# Designing a nanobody against a YciI family protein

The target is a YciI family protein from Nevskia.

Target sequence: MKHFLVESTYLVPLATLETVRGAHRVYLQAGIDQGMVLCAGPQASGVGGVILVRGDSQETIEAFFASDPYVREGFARYRYVEFKPVLHAPLLADWTGAA

Starting nanobody, numbered sequentially along the chain: QVQLQESGGGLVQAGGSLRLSCAASGSISNILDSGWYRQAPGKEREFVAGISRRGYIGYADSVKGRFTISRDNAKNTVYLQMNSLKPEDTAVYYCAVLKPIRLSRSGFPVGFEYYWGQGTQVTVSS

Folding the sequences together gives this model.
């Protein structure tokens, strides 16, 4: 089990991004429902978003995001930072991959 | 394989209403998302409304307040209630579901794919 911080950078104005933001959020909810995505949200700066996600490999996570409306439309570029969650709140024990 | 059967399209005057239905059958146990997309002549297919497995709902901004997506789990059917229709809503409407391609040994999806219905025409006259 591998864990990633995924940082998106918006490549289009906010008004254009908003045309697919509903679809994007429904898509991420599928990731949450499958236990892959822990949480996601826009950066306070407004330049992109942050997504915490887990899976078997970066290739698997990239395949998941290939169908994300932001990526499909070319409205955002994603970069992937793998990390090991060696410290975590007890509430997150199951997601951080102790099993 | 999952099969999607759409119904409810047709011709309606502006301001009118239609209700689209999408019945899913076959391999349905692992559907993650269900939703509606549309494609007008000469335009790309665009998102209209979606509902996740746990019931999170999203809409395109152009349809918010006019369209309502809902689901009947007993019938494996997703609906799109379209009110206050405008000529700009004229398009072929497609039902879509998101499914994992397969699961890994740990039970996580190794990839995702959309499955599409054949579409139903909605025409809104002025």
């Amino acid at each position: 089990m591998k864990h990633f911080l995924v940082e998106s950078t918006y490549l289009v104005p906010l008004a254009t991004l908003e045309t697919v933001r509903g679809a994007h959020r429904v898509y991420l909810q599928a990731g949450i429902d499958q236990g892959m995505v822990l949480c996601a949200g826009p950066q306070a700066s407004g330049v992109g978003g942050v997504i915490l996600v887990r899976g078997d490999s970066q290739e698997t996570i990239e395949a998941f995001f290939a169908s994300d409306p932001y990526v499909r439309e070319g409205f955002a570029r994603y970069r992937y930072v793998e990390f090991k969650p060696v410290l975590h709140a007890p509430l997150l024990a199951d997601w951080t991959g102790a099993a | 394989q999952v099969q999607l059967q759409e119904s409810g399209g047709g011709l309606v005057q502006a301001g009118g209403s239609l209700r689209l239905s999408c019945a899913a059958s076959g391999s349905i146990s692992n559907i993650l998302d269900s939703g509606w997309y549309r494609q007008a002549p000469g335009k790309e297919r665009e998102f209209v409304a979606g509902i996740s497995r746990r019931g999170y709902i999203g809409y395109a901004d152009s349809v918010k307040g006019r369209f309502t997506i809902s689901r009947d789990n007993a019938k494996n059917t997703v609906y799109l209630q379209m009110n206050s229709l405008k000529p700009e809503d004229t398009a072929v409407y497609y039902c879509a579901v998101l499914k994992p391609i397969r699961l890994s040994r740990s039970g996580f999806p190794v990839g995702f794919e959309y499955y599409w219905g054949q579409g139903t025409q909605v025409t809104v006259s002025s």

All structures and binding effects here come from computation, not measurement.

## 1. D33→L and L103→Y

Binder D33, in CDR1, lies against target V26, while L103 in CDR3 has no steady contact. According to the prediction, the double mutant binds better than the starting design, and it becomes the parent.

L33 keeps the V26 contact, and Y103 only grazes target Q34. Binder R53 gains a backbone hydrogen bond to target D33, though binder R54 loses its salt bridge there. Leucine plausibly suits a valine neighbor better than a charged carboxylate does, but neither mutation is tested alone.

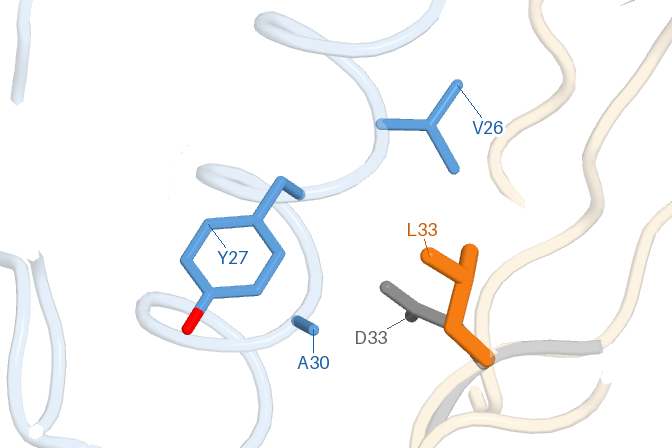
D33→L near target V26, Y27 and A30, with the old side chain gray, the new one orange and target residues blue. The close-ups each come from a single predicted structure, whose polar contacts are dashed; the description keeps to bonds found in a majority of the models.

## 2. R53→K, S104→R and S106→D

Binder R53, in CDR2, hydrogen-bonds to target D33, and both CDR3 serines hydrogen-bond to target D56. The modeling suggests that these mutations greatly loosen binding, so the parent stays.

No reliable complex emerges, leaving no new contacts to inspect. An aspartate at 106 might repel target D56, but any of the changes could contribute.

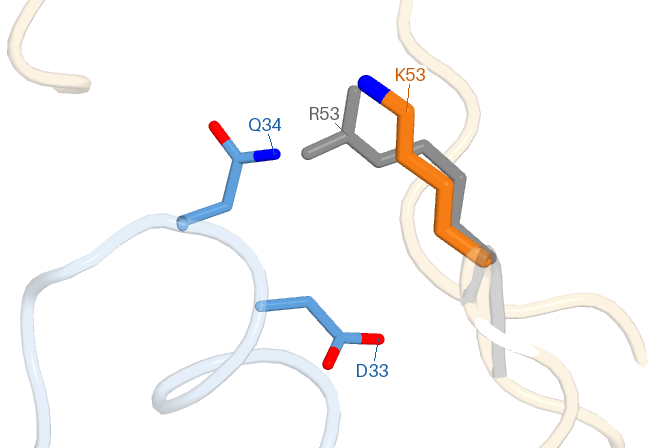
R53→K beside target D33 and Q34.

## 3. I51→V, S52→Y and G111→D

In CDR2, I51 brushes target V26, and S52 rests on target Q29 while hydrogen-bonding to target D33. G111 in CDR3 has no steady contact. The computed verdict is strongly destabilizing for binding, and the set is dropped.

The binder finds no dependable placement. Tyrosine may be too large for position 52, or losing glycine may strain CDR3.

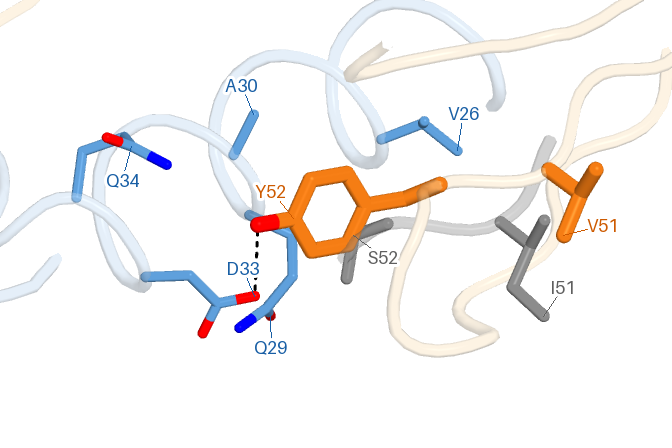
S52→Y and I51→V near target V26, Q29, A30, D33 and Q34.

## 4. S52→G and Y114→F

Binder S52 meets target Q29 and D33, while Y114 in CDR3 lightly touches target Y27, S67 and R72. This variant is expected to bind less avidly than the parent and is not kept.

G52 barely reaches target D33, and F114 only skims R72. Both mutations remove a hydroxyl. The lost hydrogen bond at 52 is a plausible cost, although the pair cannot be separated.

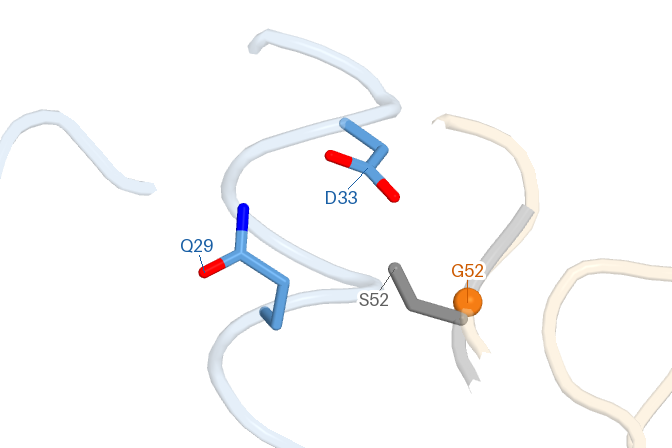
S52→G beside target Q29 and D33.

## 5. Y59→H

Binder Y59, in CDR2, makes only glancing contact with target G22. According to the prediction, the histidine variant binds about as well as the parent, which is retained.

H59 is just as peripheral, probably explaining the indifference. Binder R53 loses its hydrogen bond to the backbone of target D33 without evident cost.

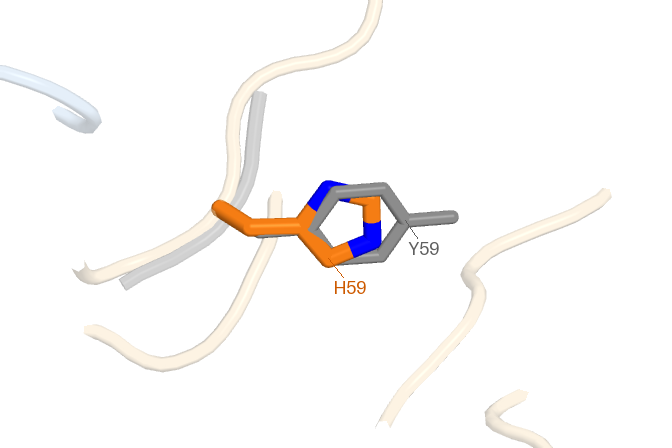
Y59→H, with no target residue close enough to draw.

## 6. Y56→F

Binder Y56, in CDR2, lies against V26 and Q29 of a target helix. The modeled complex suggests that phenylalanine leaves binding essentially unchanged, so tyrosine stays.

F56 keeps those contacts and also reaches target R25. The ring appears to do the work, with little help from the hydroxyl.

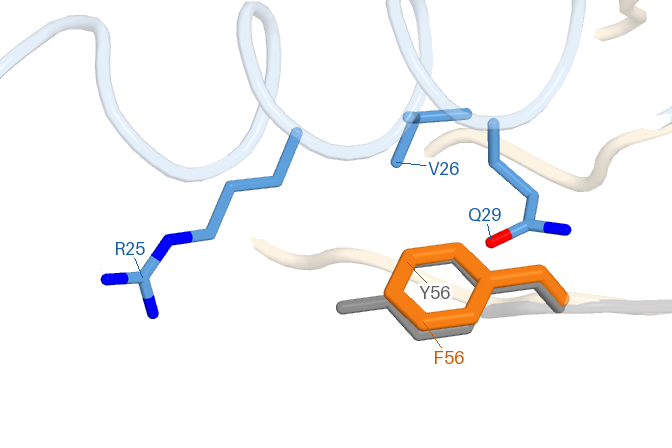
Y56→F against target R25, V26 and Q29.

## 7. P109→Y

Binder P109, in CDR3, sits against target Q34 and M36. In the calculation, this mutation stabilizes binding, and the variant becomes the parent.

Y109 gives up M36 but stays on Q34 and forms a backbone hydrogen bond to it. Proline has no amide hydrogen to donate, so the benefit may come from the backbone more than from the new ring. Other contacts shift too: binder L33 reaches target Y27, L32 moves from target Q34 to A30, and R53 loses its backbone bond to target D33.

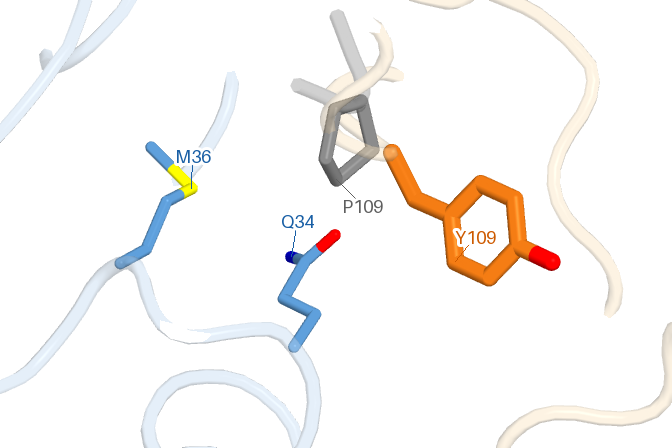
P109→Y beside target Q34 and M36.

## 8. L33→F, R102→Y and F112→A

Binder L33 contacts target V26 and Y27. In CDR3, R102 grazes target A63, and F112 nestles against target Y27, F64 and S67. The mutant is expected to bind far less avidly than the parent and is discarded.

F33 keeps only V26, Y102 has no steady partner, and A112 makes just a backbone hydrogen bond to S67. Binder L32 and V110 also lose packing on target A30 and F64, respectively. Stripping cover from the target's aromatic patch is a likely cause, though F112→A is not isolated.

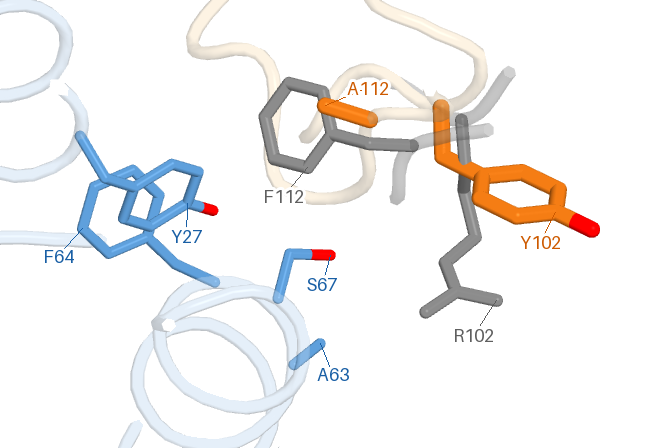
F112→A and R102→Y near target Y27, A63, F64 and S67.

## 9. S52→T

In the current parent, binder S52 hydrogen-bonds to target D33. According to the prediction, the threonine variant binds much like the parent, so it is not adopted in this round.

T52 preserves the bond and, with its extra methyl group, packs against target V26, Q29 and A30. Binder V110 gains target M36, while Y56 loses target R25. Additional contacts do not necessarily improve predicted binding.

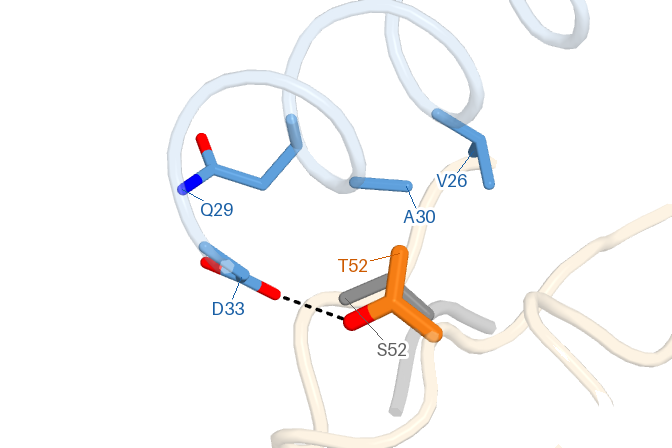
S52→T among target V26, Q29, A30 and D33.

## 10. Y59→F

Binder Y59 still only brushes target G22. The modeled complex suggests no real change in binding with phenylalanine, and the parent stands.

F59 makes the same faint contact. Together with round 5, this implies that the target distinguishes little among rings here.

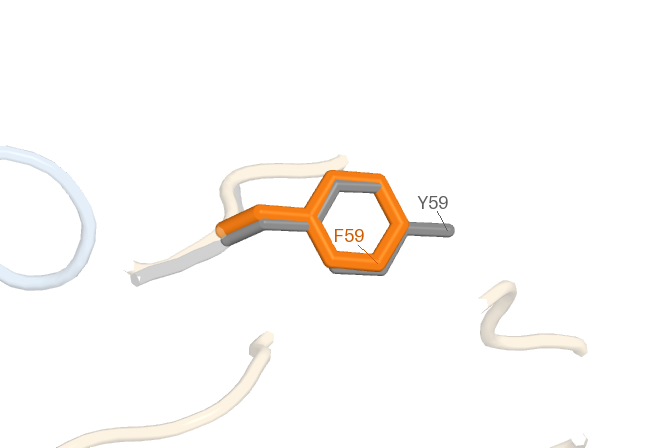
Y59→F, with no target residue near enough to be shown.

## 11. R105→M and F108→Y

In CDR3, R105 makes a backbone hydrogen bond to target D56, and F108 lies among target M1, Q34, G35, M36 and G55. The pair is computed to destabilize binding and is left behind.

M105 retains the backbone bond, and Y108 keeps its neighbors except G35. A hydroxyl may fit poorly beside the methionines, or removing a positive charge near D56 may hurt. The contacts do not settle which.

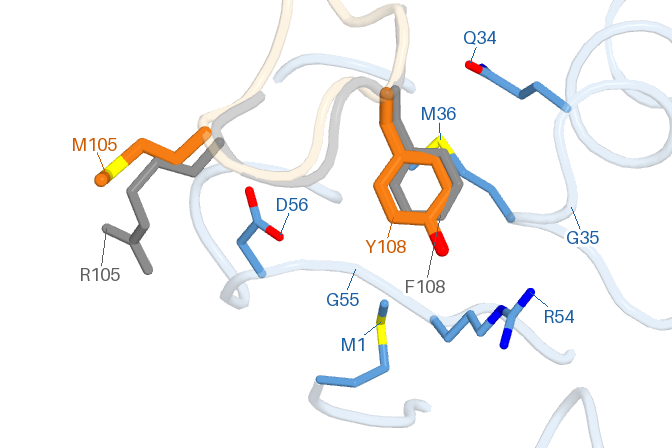
F108→Y and R105→M near target M1, Q34, G35, M36, R54, G55 and D56.

## 12. R54→I

Binder R54, in CDR2, rests against target D33 without a salt bridge. With isoleucine, the binder is expected to hold the target less avidly than the parent does, so arginine remains.

I54 touches the same residue, so the contacts alone do not explain the loss. A positive charge near the aspartate may help even without direct pairing.

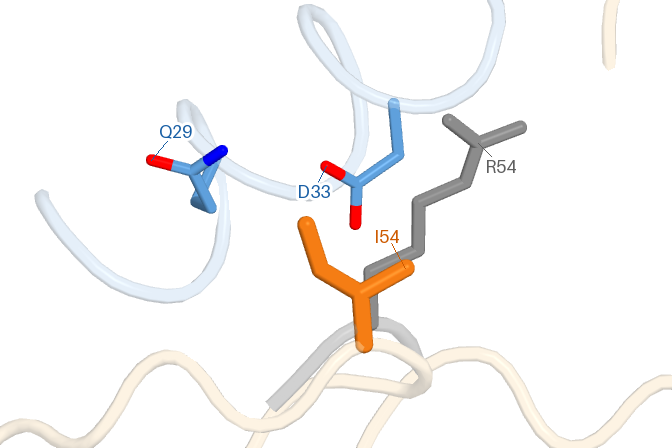
R54→I beside target Q29 and D33.

## 13. S106→W

Binder S106 hydrogen-bonds to target D56 through both backbone and side chain. According to the prediction, the tryptophan variant binds far worse than the parent, and it is rejected.

W106 lies against target M1, D56 and A99 but makes neither bond. Binder V110 loses target F64, and a restored salt bridge from binder R54 to target D33 does not compensate. The bulky indole probably displaces CDR3 from its backbone anchor.

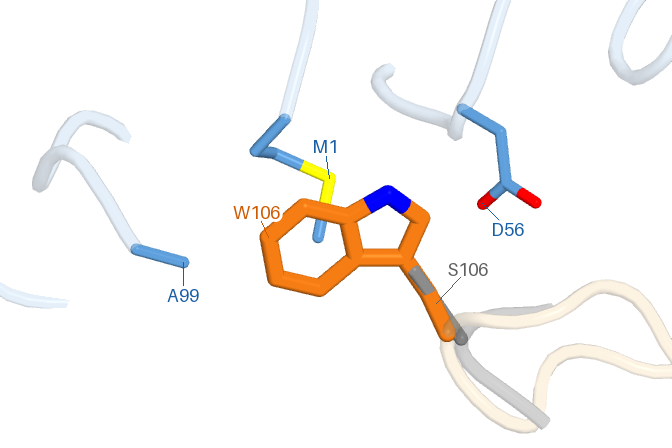
S106→W near target M1, D56 and A99.

## 14. S104→D, S106→A and F108→I

Both binder serines bond to target D56, and F108 occupies the patch around target M1 and M36. The modeling suggests that these mutations loosen binding severely, and the parent is unchanged.

No trustworthy arrangement is found. The set removes hydroxyls, puts a negative charge near target D56 and takes away an aromatic ring, any of which could matter.

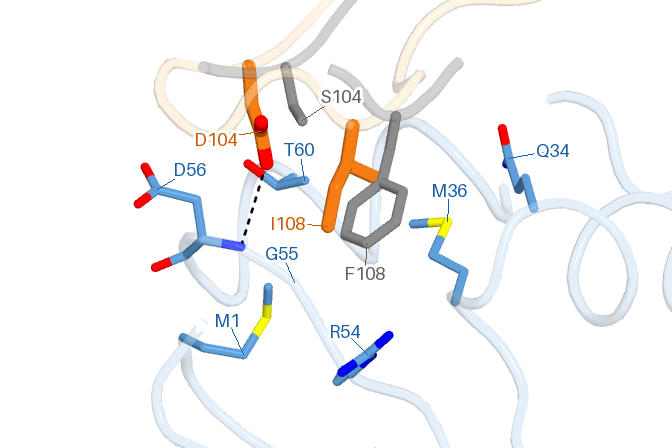
F108→I and S104→D near target M1, Q34, M36, R54, G55, D56 and T60.

## 15. L32→F

Binder L32, in CDR1, contacts target A30. The computed effect of phenylalanine is to stabilize binding, making this variant the new parent.

F32 keeps A30 and extends to target Y27, Q34 and F64. The larger ring probably fills space between the helices and joins their aromatic side chains. Elsewhere, binder R102 gains a salt bridge with target E59 and V110 reaches target M36, while S104 loses its bond to target D56.

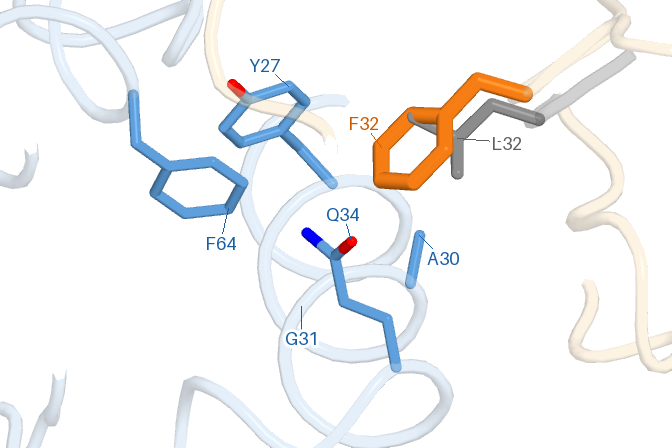
L32→F among target Y27, A30, G31, Q34 and F64.

## 16. V110→S

Binder V110, in CDR3, packs against target M36, T60 and F64, and forms a backbone-to-backbone hydrogen bond with F64. The serine variant is expected to bind less avidly than the parent, so valine is kept.

S110 retains the bond but loses the packing, and the salt bridge from binder R102 to target E59 disappears. A small polar side chain seems a poor match for this largely hydrophobic site.

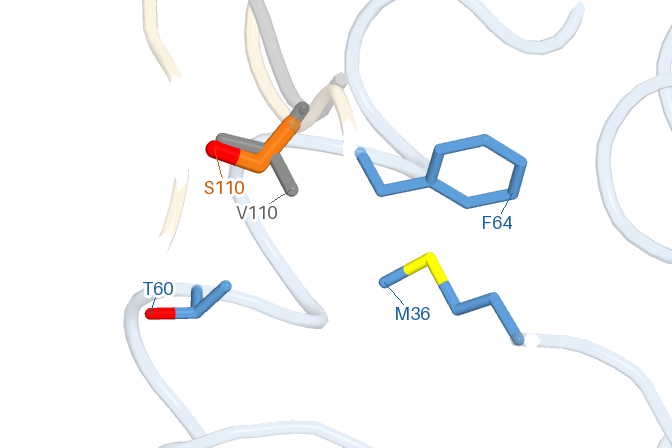
V110→S beside target M36, T60 and F64.

## 17. I57→W and F108→L

Binder I57, in CDR2, skims target V26, while F108 contacts target M1, Q34, G35, M36, R54 and G55. According to the prediction, the double mutant binds worse than the parent, and it goes no further.

W57 remains marginal, and L108 keeps only Q34 and M36. Leucine probably underfills the space that phenylalanine covers, although a cost from tryptophan cannot be excluded.

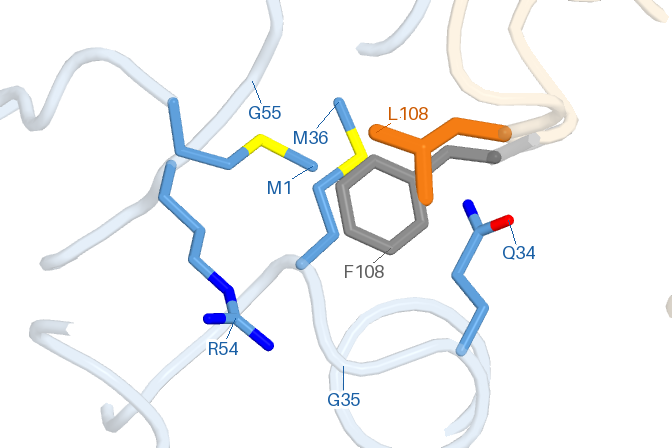
F108→L near target M1, Q34, G35, M36, R54 and G55.

## 18. Y56→F

Binder Y56 lies on target V26 and Q29, now in a parent carrying Y109 and F32. The modeled complex suggests that the mutation makes little difference to binding, and tyrosine stays.

F56 has the same partners. As in round 6, the hydroxyl appears dispensable.

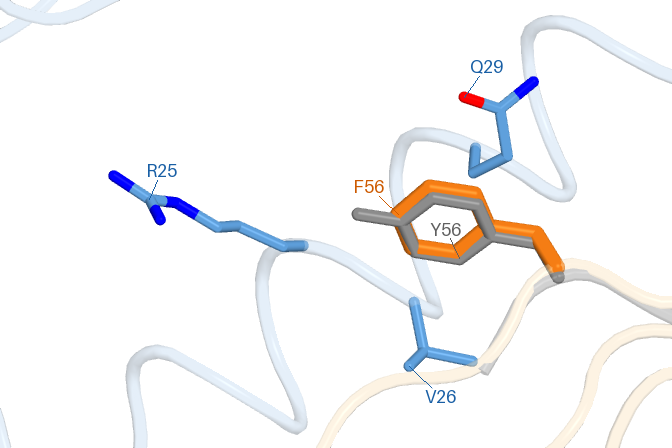
Y56→F near target R25, V26 and Q29.

## 19. S52→T, Y103→L and S106→L

Binder S52 now rests on target A30, Y103 has no steady contact, and S106 bonds to target D56 through backbone and side chain. The combination is computed to stabilize binding and is carried forward.

T52 packs against target V26, Q29 and A30 and hydrogen-bonds to target D33. L103, the original residue, has no steady partner. L106 packs against target M1 and D56 and, unlike tryptophan, preserves the backbone bond, while binder S104 regains its bond to D56. Leucine may add packing without dislodging the loop. No mutation can take sole credit, and S52→T alone was neutral in an earlier parent.

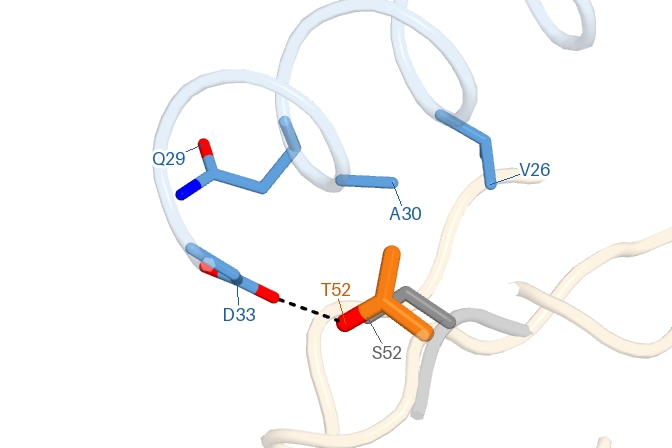
S52→T against target V26, Q29, A30 and D33.

## The resulting design

The round 19 variant is the best overall, with a confidently modeled interface and far better predicted binding than the start. It carries L32→F, D33→L, S52→T, S106→L and P109→Y.

Final sequence: QVQLQESGGGLVQAGGSLRLSCAASGSISNIFLSGWYRQAPGKEREFVAGITRRGYIGYADSVKGRFTISRDNAKNTVYLQMNSLKPEDTAVYYCAVLKPIRLSRLGFYVGFEYYWGQGTQVTVSS

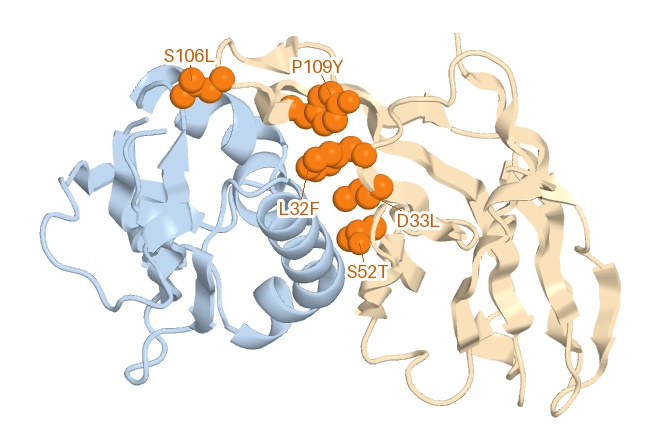
The whole final complex, with the target pale blue, the binder pale orange and side chains that differ from the start as orange spheres.

## What this target wants

The predictions favor hydrophobic cover over target V26, Y27, A30, M36 and F64, supplied by binder F32, L33, V110 and F112. They also favor phenylalanine at binder 108, beside target M1 and M36, and tyrosine over proline at 109, with its backbone bond to target Q34. The single mutations at 32, 109 and 110 give the clearest evidence, while 33, 108 and 112 change only in combinations.

Near target D33, the models favor a small hydroxyl-bearing residue at binder 52 and arginine at binder 54. Near target D56, the best design keeps S104, R105 and a residue at 106 that preserves the backbone bond, here leucine. Binder 56 accepts tyrosine or phenylalanine, and 59 tolerates each ring tried.

The predictions argue against tryptophan at binder 106, serine at 110 and isoleucine at 54. Less certainly, they warn against shrinking 108 or 112, putting glycine or a bulky ring at 52, and placing acidic side chains near target D56.